A single histidine sits among glutamates and hydrophobic side chains on the surface that concerns us here, part of a putative transcriptional regulator. This protein is our target, and the binder is a nanobody. Every statement about binding below rests on computed assessments of predicted structures, so neither structures nor outcomes are measured.

Target sequence: MEKKYLEHIVSLEELKASHYRVLLLLNIDKLTQTDIARKLDIKRQNVNKIFKTLIEYGLIEEVETVGKSKFFKAVDPKKINLNIPGQLKFV

Starting nanobody: EVQLVESGGGLVQPGRSLTLSCAASGFRVRYRIAGWYRQAPGKQRELVAAIYARSISYADSVKGRFTISRDNAKNSIYLQMNSLRPEDTALYYCAARQVNSYKAYWGQGTQVTVSS

A model of the two together, with the target as the first chain:
């Protein structure tokens, strides 16, 4: 996992332990919200809140739908572009 | 529908100040890389200032004179431009994107002209 990616995700103050646990699982496998709720033993409503936040930050995405089941995965760290056109870095 | 609307441009004398505003709709600027860009006639568009989470960056040519800010409640970003110079004359654009997207949404631009 890239150093820049790790530094980025830990810098997001809104993310808590449960967000990081979900993000780690979705870096390993594509999973549904139900799979996450089962694996982490947390309520489905809480998984949904976590997913909304991670989707808004662009850290996870839906990758497949099988029937009614929506599978998600962490966005490939190489697709996370923190550079801004014009050669400037975040300070 | 996603939309960015700039305002606050105008004609000002060197040494004066302007505040540019960019109102966003259809998404939350809180979660986006957002910034101000400018393009002068005959030149390439350049980044002026950007904001993401708690990080802010500025072009060297505007450091100490310009300040970017974000108001998450108003879903807006601002550019306070102080000590304006003729070389700051340009069309100023607001832009925003997700970190996992190469596509940025752009406003229409607001003209800033600095001339005596």
């Amino acid at each position: 996992m890239e150093k820049k990616y790790l530094e980025h995700i830990v810098s997001l103050e809104e993310l808590k332990a449960s967000h990081y646990r979900v993000l780690l699982l979705l870096n390993i496998d594509k999973l549904t919200q139900t799979d996450i709720a089962r694996k982490l033993d947390i309520k489905r409503q809480n998984v949904n809140k976590i997913f909304k936040t991670l989707i808004e930050y662009g850290l996870i995405e839906e990758v497949e739908t099988v029937g009614k089941s929506k599978f998600f995965k962490a966005v490939d760290p190489k697709k996370i572009n923190l550079n801004i056109p014009g050669q400037l870095k975040f300070v | 529908e996603v939309q960015l609307v700039e305002s606050g441009g105008g004609l000002v004398q060197p040494g004066r100040s302007l505040t540019l505003s960019c109102a966003a709709s259809g998404f939350r600027v809180r979660y986006r890389i957002a910034g101000w860009y400018r393009q002068a006639p005959g030149k390439q568009r350049e980044l002026v200032a950007a904001i993401y989470a708690r990080s802010i960056s500025y072009a060297d040519s505007v450091k100490g004179r310009f300040t970017i800010s974000r108001d998450n409640a108003k879903n807006s970003i601002y550019l306070q431009m102080n000590s304006l110079r003729p070389e700051d004359t340009a069309l100023y654009y607001c832009a925003a994107r997700q970190v996992n997207s190469y596509k940025a949404y752009w406003g229409q631009g607001t003209q800033v002209t600095v001339s005596s």

Residues are numbered sequentially along each chain, without an antibody numbering scheme. Mutations are always in the nanobody, whose binding loops are CDR1, CDR2 and CDR3. Each variant is built on the best design so far, the current lead, and compared with it. We begin with a nanobody that the model cannot place reliably on the target.

Per the model, binding after Ile33Val in CDR1 and Val99Leu in CDR3 moves downward relative to the current lead. Both mutations keep a hydrophobic side chain, one shrinking it and the other enlarging it. Neither design has a dependable pose, so contacts cannot explain the drop.

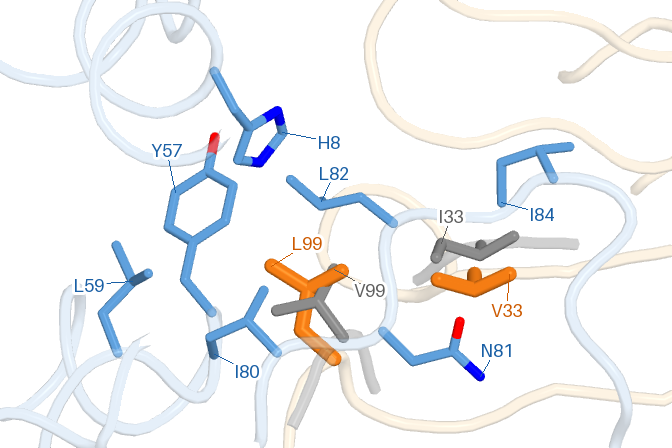
Val99Leu and Ile33Val, with old side chains in gray, new ones in orange and target residues, including His8, Ile80, Leu82 and Ile84, in blue. Only one of the repeated predictions is pictured each time, with dashes for its possible hydrogen bonds; only those that persist from model to model count as bonds in the text.

With Arg54Leu in CDR2 and Tyr102Asn in CDR3, the predicted hold of the binder on the target is essentially unchanged. A positive charge and an aromatic ring are removed, but the placement remains uncertain, and the starting design stays the lead.

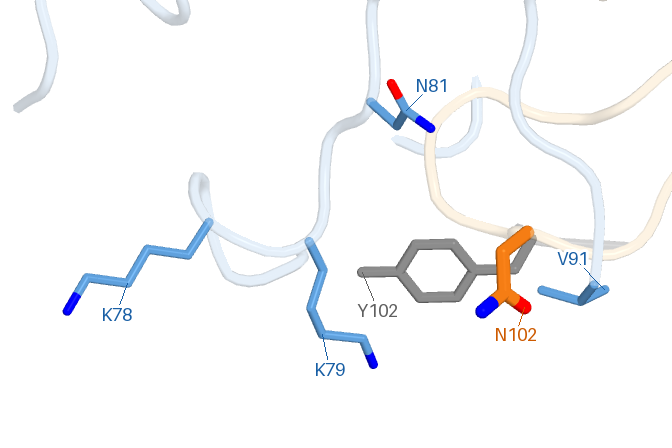
Tyr102Asn, shown with target Lys78, Lys79, Asn81 and Val91.

Against the target, the Tyr31Leu variant is predicted to perform worse than the current lead. This CDR1 position trades an aromatic ring for a branched aliphatic chain. Without a trustworthy pose before or after, we cannot say what is lost.

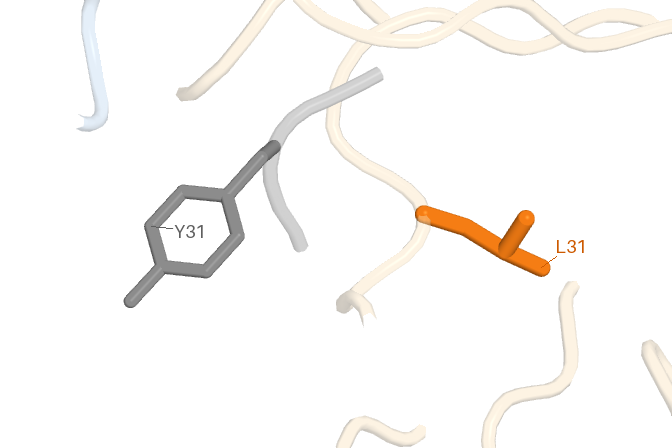
Tyr31Leu, with the old binder laid onto the new pose and no target residue near enough to draw.

Modelled binding after Tyr58Asn, in CDR2, moves neither up nor down. The new asparagine finds no lasting partner on the target, and the mutation is not kept.

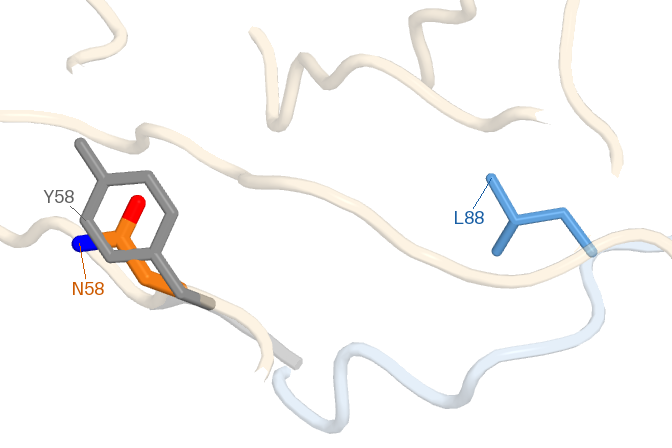
Tyr58Asn, shown with target Leu88.

With Tyr31Pro in CDR1 and Val99Ala in CDR3, the binder's computed hold loosens. Proline restricts a loop's backbone, and alanine offers less hydrophobic surface than valine. Either could matter, but the pose is still unresolved and their effects cannot be separated.

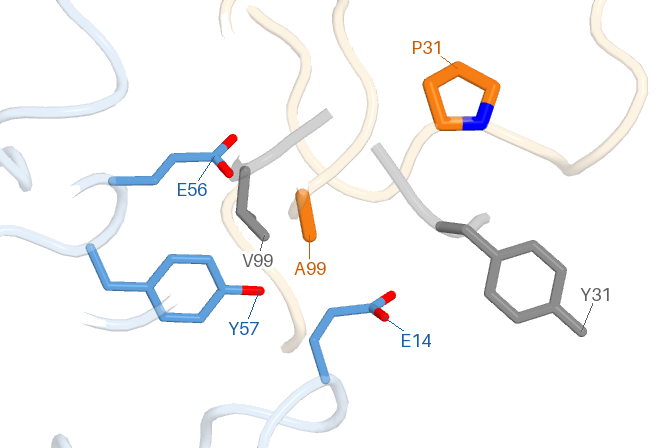
Val99Ala and Tyr31Pro, with the old binder laid onto the new pose, beside target Glu14, Glu56 and Tyr57.

The Gln98Lys variant is expected to perform on par with the current lead. Adding a positive charge at this CDR3 position does not settle the nanobody's placement, so the glutamine stays.

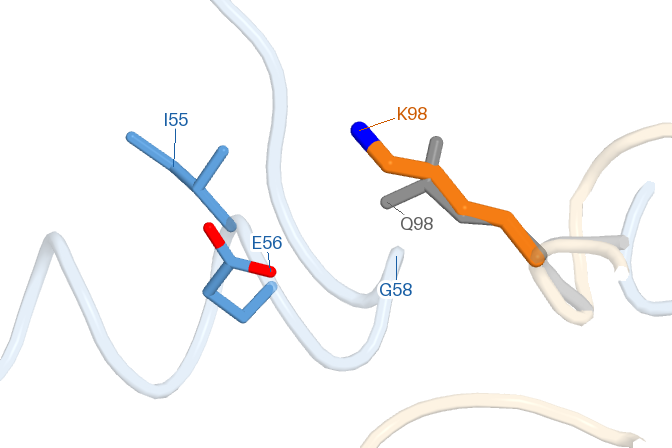
Gln98Lys, shown with target Ile55, Glu56 and Gly58.

Per the model, binding after Ser55Arg in CDR2 and Asn100Ser in CDR3 moves upward, and a definite pose emerges. The binder's Ser100 rests against target Gly58 and hydrogen-bonds to its backbone, while its Arg55 only grazes target His8 and Leu82. Glycine leaves its backbone accessible, which plausibly suits a short polar partner. The serine has the more persuasive contacts, but the mutations arrive together and neither can claim the gain alone. Both carry forward in the new lead.

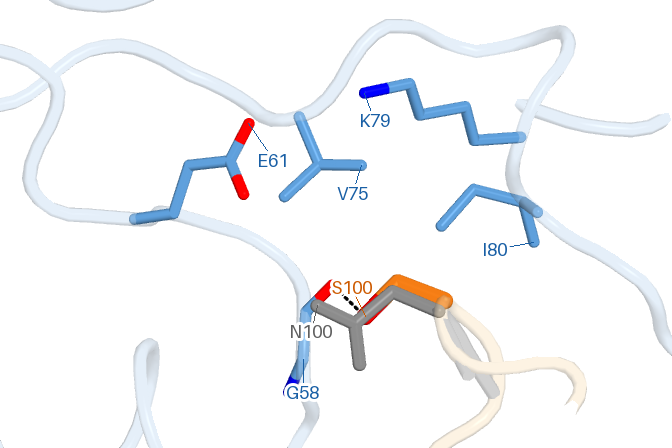
Asn100Ser, shown with target Gly58, Glu61, Val75, Lys79 and Ile80.

With Arg97Phe, the predicted hold loosens sharply. In the current lead, this CDR3 arginine hydrogen-bonds to the backbone of target Asn81 and Asn83 and lies against target Leu88. A phenylalanine side chain cannot donate hydrogen bonds, and the variant has no reliable pose. The arginine therefore probably helps anchor the nanobody on this target loop.

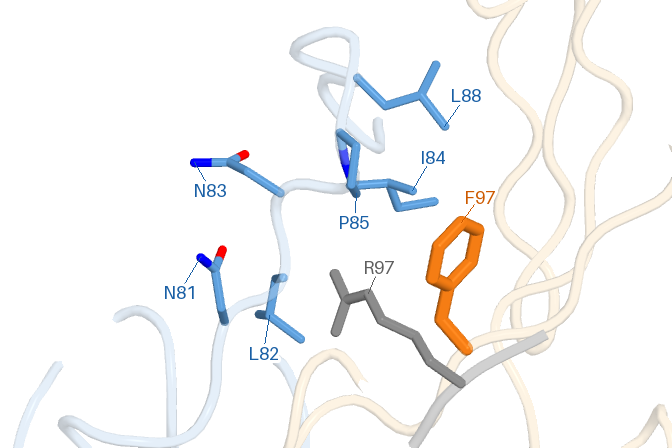
Arg97Phe, shown with the target stretch from Asn81 to Pro85 and with target Leu88.

The variant carrying Ile33Asn in CDR1 and Ser57Ile in CDR2 performs far worse than the current lead in the prediction. Beforehand, the binder's Ile33 packs against target Ile84, which its Ser57 just brushes; afterward, the placement is uncertain. Putting a polar amide into a hydrophobic contact is a likely cost, though the added bulk at position 57 may contribute.

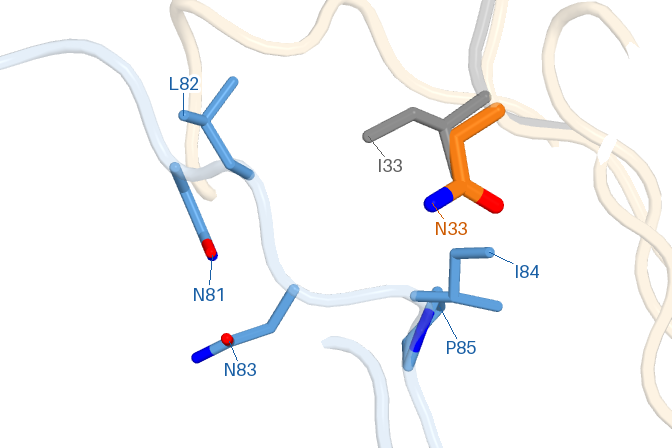
Ile33Asn, shown with target Asn81, Leu82, Asn83, Ile84 and Pro85.

Computed binding after Tyr31Phe stays about level with the current lead. Phenylalanine lies against target Glu56 and Tyr57 just as tyrosine does, suggesting that the hydroxyl adds little here. The lead keeps its tyrosine.

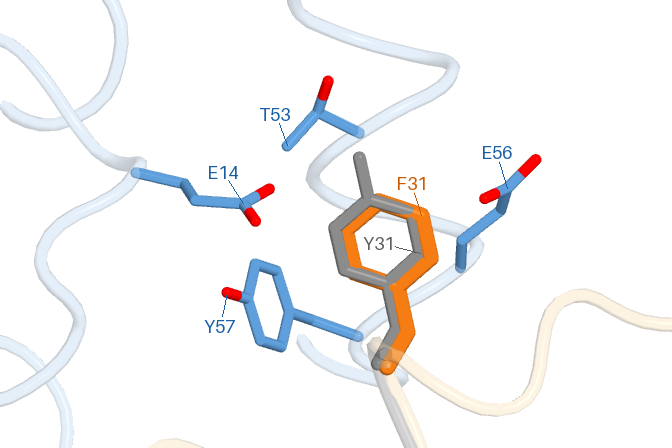
Tyr31Phe, shown with target Glu14, Thr53, Glu56 and Tyr57.

With Arg55Gln and Ser100Arg, the modelled hold loosens. The pose becomes uncertain, leaving no support for position 55's light touch on target His8 and Leu82 or for position 100's hydrogen bond to target Gly58. A long arginine may fit poorly where serine sits close to the backbone, although the paired mutations leave that unproven.

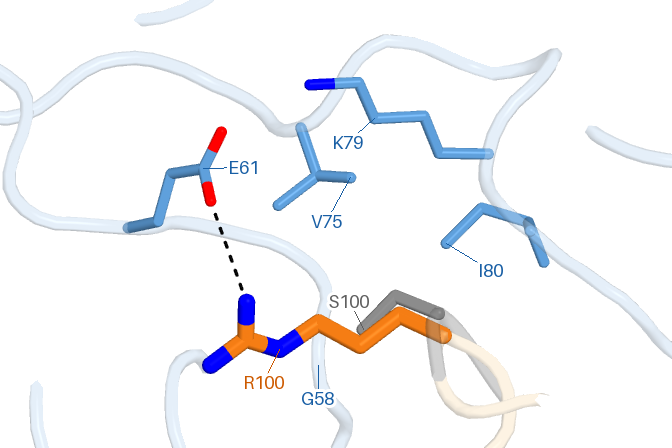
Ser100Arg, shown with target Gly58, Glu61, Val75, Lys79 and Ile80.

Against the target, the Tyr31Ala variant is predicted to perform far better than the current lead, and it takes over that role. Alanine still contacts target Glu56 and Tyr57 with only a methyl group for a side chain. The new interactions appear nearby in CDR1, where the binder's Arg28 now forms salt bridges with target Glu14 and Glu56 and packs against the latter. A reasonable inference is that removing the ring lets this arginine reach the acidic patch. Leucine's earlier predicted loss, in a design without a settled pose, warns that a modest reduction in size need not do the same.

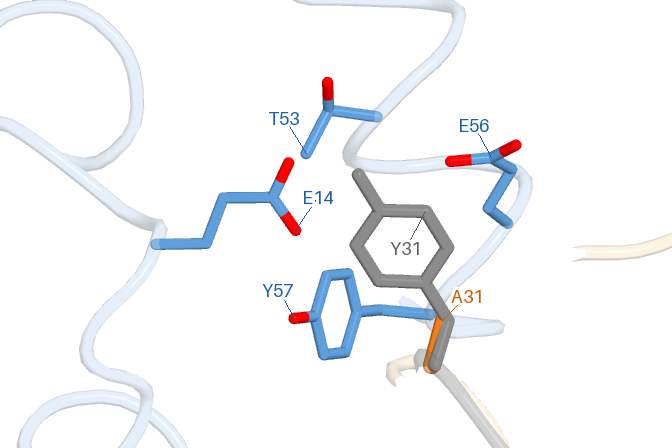
Tyr31Ala, shown with target Glu14, Thr53, Glu56 and Tyr57.

Per the model, binding after Ala31Glu moves steeply downward. The glutamate still touches target Glu56 and Tyr57, but it brings a negative charge close to target Glu14 and Glu56. The binder's Arg28 loses its salt bridge and packing with target Glu56. Its Arg32 gains a salt bridge to that residue and a hydrogen bond to its backbone, evidently without making up the difference. Charge repulsion and the disturbance of Arg28 are the likely causes.

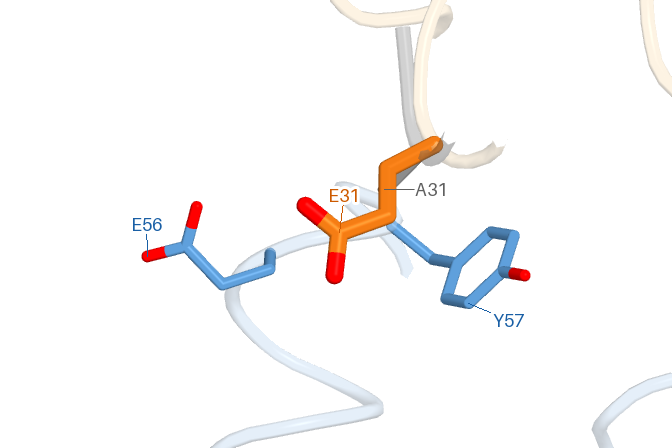
Ala31Glu, shown with target Glu56 and Tyr57.

With Arg30Tyr and Ala31Trp, both in CDR1, the predicted hold loosens greatly and no dependable pose remains. In the current lead, the binder's Arg30 lies along target Glu14 and forms a salt bridge with it, while its Ala31 fits against target Glu56 and Tyr57. The variant removes a complementary charge and puts the largest side chain where a small one serves well. Either could be responsible.

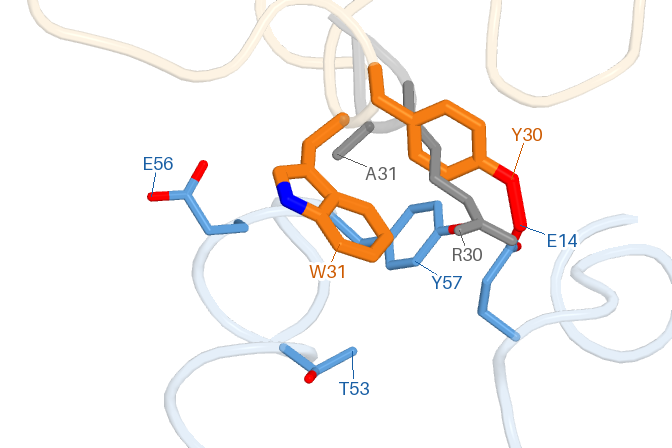
Ala31Trp and Arg30Tyr, shown with target Glu14, Thr53, Glu56 and Tyr57.

The variant with Arg28Tyr and Ser100Asp is computed to perform far worse than the current lead, and its placement is unresolved. Tyrosine cannot reproduce the arginine's salt bridges to target Glu14 and Glu56. Aspartate, meanwhile, puts a charge where serine hydrogen-bonds to the backbone of target Gly58. Both mutations make the binder less positive toward a site rich in glutamates, but their shares of the loss are unknown.

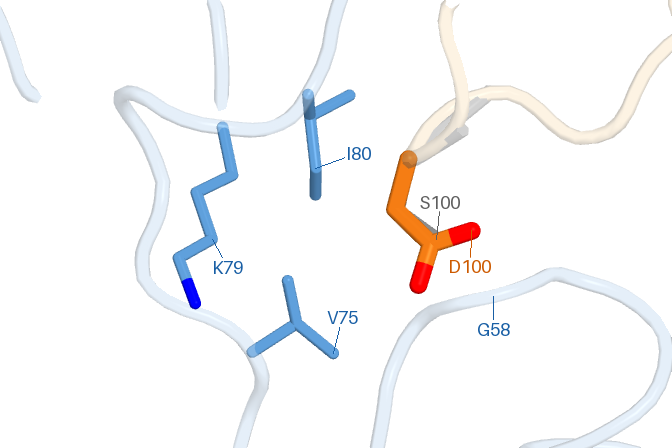
Ser100Asp, shown with target Gly58, Val75, Lys79 and Ile80.

Modelled binding after Arg28His in CDR1 and Tyr52Thr in CDR2 falls far below the current lead, again without a reliable pose. Histidine is shorter than arginine and mostly neutral, so it is a poor substitute for bridging target Glu14 and Glu56. The lead's Tyr52 hydrogen-bonds to target His8 and packs against target His8, Leu12 and Leu82. Threonine keeps a hydroxyl but probably lacks the reach and surface for that job. Neither mutation is tested alone.

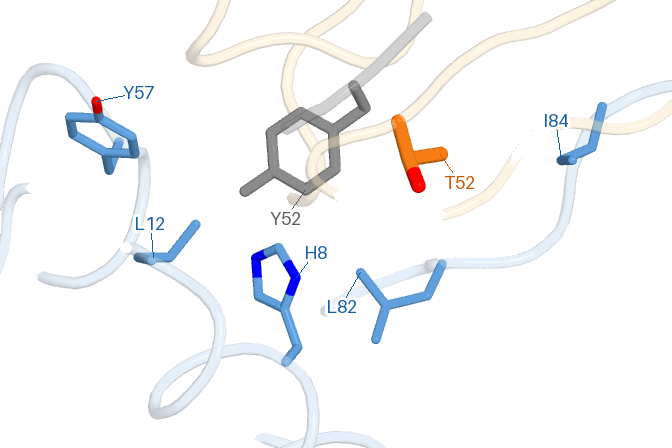
Tyr52Thr, shown with target His8, Leu12, Tyr57, Leu82 and Ile84.

With Arg32Tyr in CDR1 and Ala104Val in CDR3, the predicted hold tightens markedly, and both mutations enter the current lead. Their own contacts explain little. Position 32 goes from no consistent contact to a faint one with target Glu56, while position 104 gives up its packing against target Leu88 and finds no steady replacement. Elsewhere, the binder's Arg28 gains a backbone hydrogen bond to target Glu56, and its Arg97 regains the hydrogen bond to the backbone of target Asn83 seen in an earlier lead. One or both mutations may act indirectly, by helping the loops present these arginines.

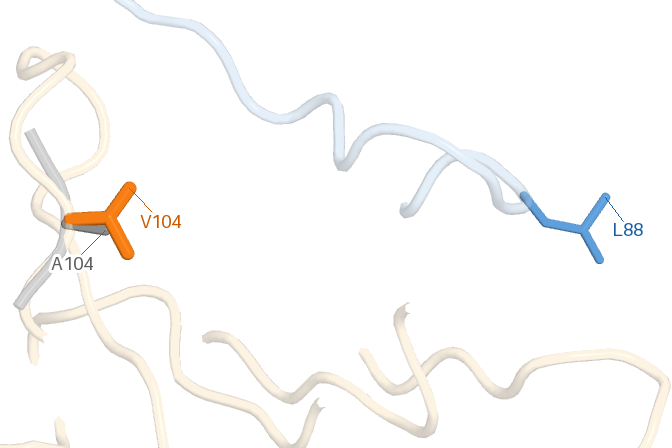
Ala104Val, shown with target Leu88.

Against the target, the variant with Ala31Tyr and Arg55Ser, which restores both starting residues, is predicted to perform far worse than the current lead. The tyrosine touches target Thr53 as well as Glu56 and Tyr57. The binder's Arg55 has no steady contact in this lead, whereas the serine replacing it meets target Phe90, and the binder's Ser57 now meets target Leu88. However, the binder's Arg28 loses its salt bridge to target Glu14 and its backbone hydrogen bond to target Glu56, and its Arg30 stops packing against target Glu14. This fits the idea that a ring at position 31 hinders the neighboring arginines, though position 55 may share the blame.

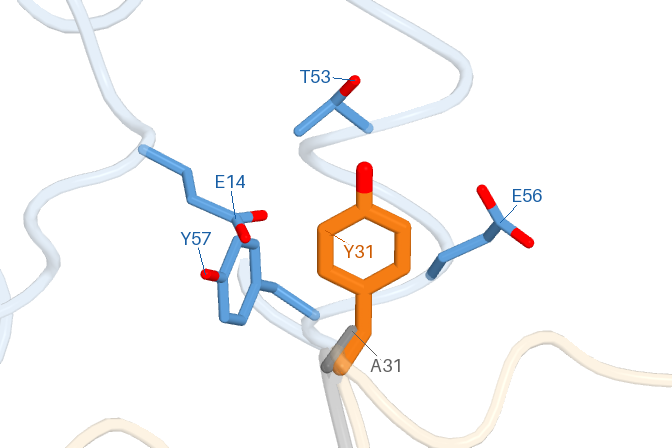
Ala31Tyr, shown with target Glu14, Thr53, Glu56 and Tyr57.

Per the model, binding after Arg30Tyr in CDR1 and Ala50Ile in CDR2 moves far downward, and the nanobody shifts on the target. The new tyrosine packs against target Glu14 and Tyr57 but cannot keep the arginine's salt bridge. Position 50 leaves target Ile84 for target Leu88 and Phe90. The binder's Arg28 also loses its salt bridges to target Glu14 and Glu56, and its Arg97 loses the hydrogen bond to target Asn83. The new packing apparently cannot repay these polar losses, whichever mutation drives the shift.

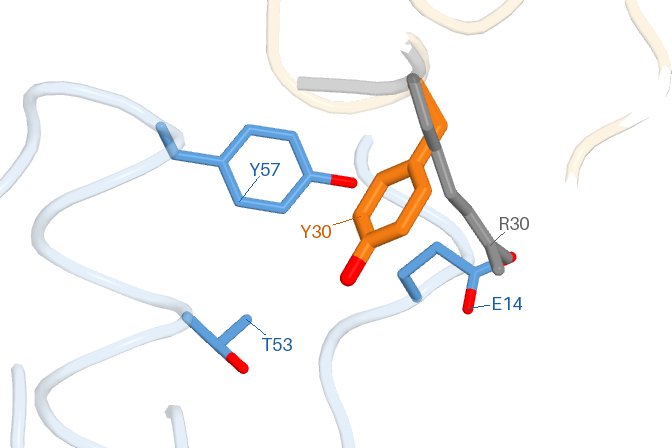
Arg30Tyr, shown with target Glu14, Thr53 and Tyr57.

The best design overall carries Tyr31Ala, Arg32Tyr, Ser55Arg, Asn100Ser and Ala104Val. It is predicted to bind far better than the starting nanobody, and its interface is modelled with confidence.

Final sequence: EVQLVESGGGLVQPGRSLTLSCAASGFRVRAYIAGWYRQAPGKQRELVAAIYARRISYADSVKGRFTISRDNAKNSIYLQMNSLRPEDTALYYCAARQVSSYKVYWGQGTQVTVSS

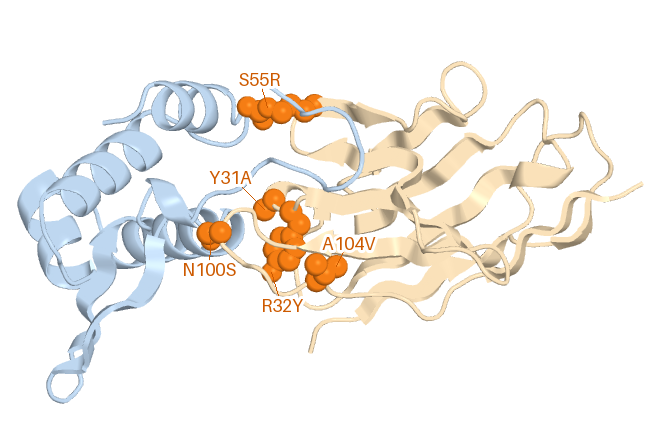
The whole final complex, with the target in pale blue, the binder in pale orange and the side chains that differ from the start as orange spheres.

The predictions favor a binder that meets this target's glutamates with positive charge. In CDR1, Arg28 forms salt bridges with target Glu14 and Glu56, and Arg30 pairs with target Glu14. Beside them, binder position 31 does best with a small, uncharged alanine against target Glu56 and Tyr57. In CDR2, Arg54 pairs with target Glu13, though its value is uncertain because it is replaced only before a pose emerges, with little predicted effect.

Along the target's exposed backbone, the favored side chains are hydrogen-bonding ones from CDR3: Arg97 for target Asn81 and Asn83, Gln98 for target Ile55 and Glu56, and a compact Ser100 for target Gly58. Of these, Arg97 has the most direct support, since replacing it alone causes a large predicted loss.

The target's hydrophobic residues are met by nonpolar and aromatic side chains. The binder's Val99 rests against target Ile80 and Leu82 and pairs backbone to backbone with target Asn81. Its Ala50 sits against target Ile84, and its Tyr52 spans target His8 and Leu82 while hydrogen-bonding to the histidine. The predictions also favor keeping the binder's Ile33 and including Tyr32 and Val104 together, although that pair hardly touches the target.

What the predictions discourage is bulk or negative charge at binder position 31, and an aromatic ring in place of Arg97. On the less direct evidence of paired mutations, they also discourage removing the binder's charges at positions 28 and 30, shrinking its Tyr52, or enlarging its Ala50 or Ser100. Extra packing is a poor trade in these models when it pulls the binder's arginines away from their partners.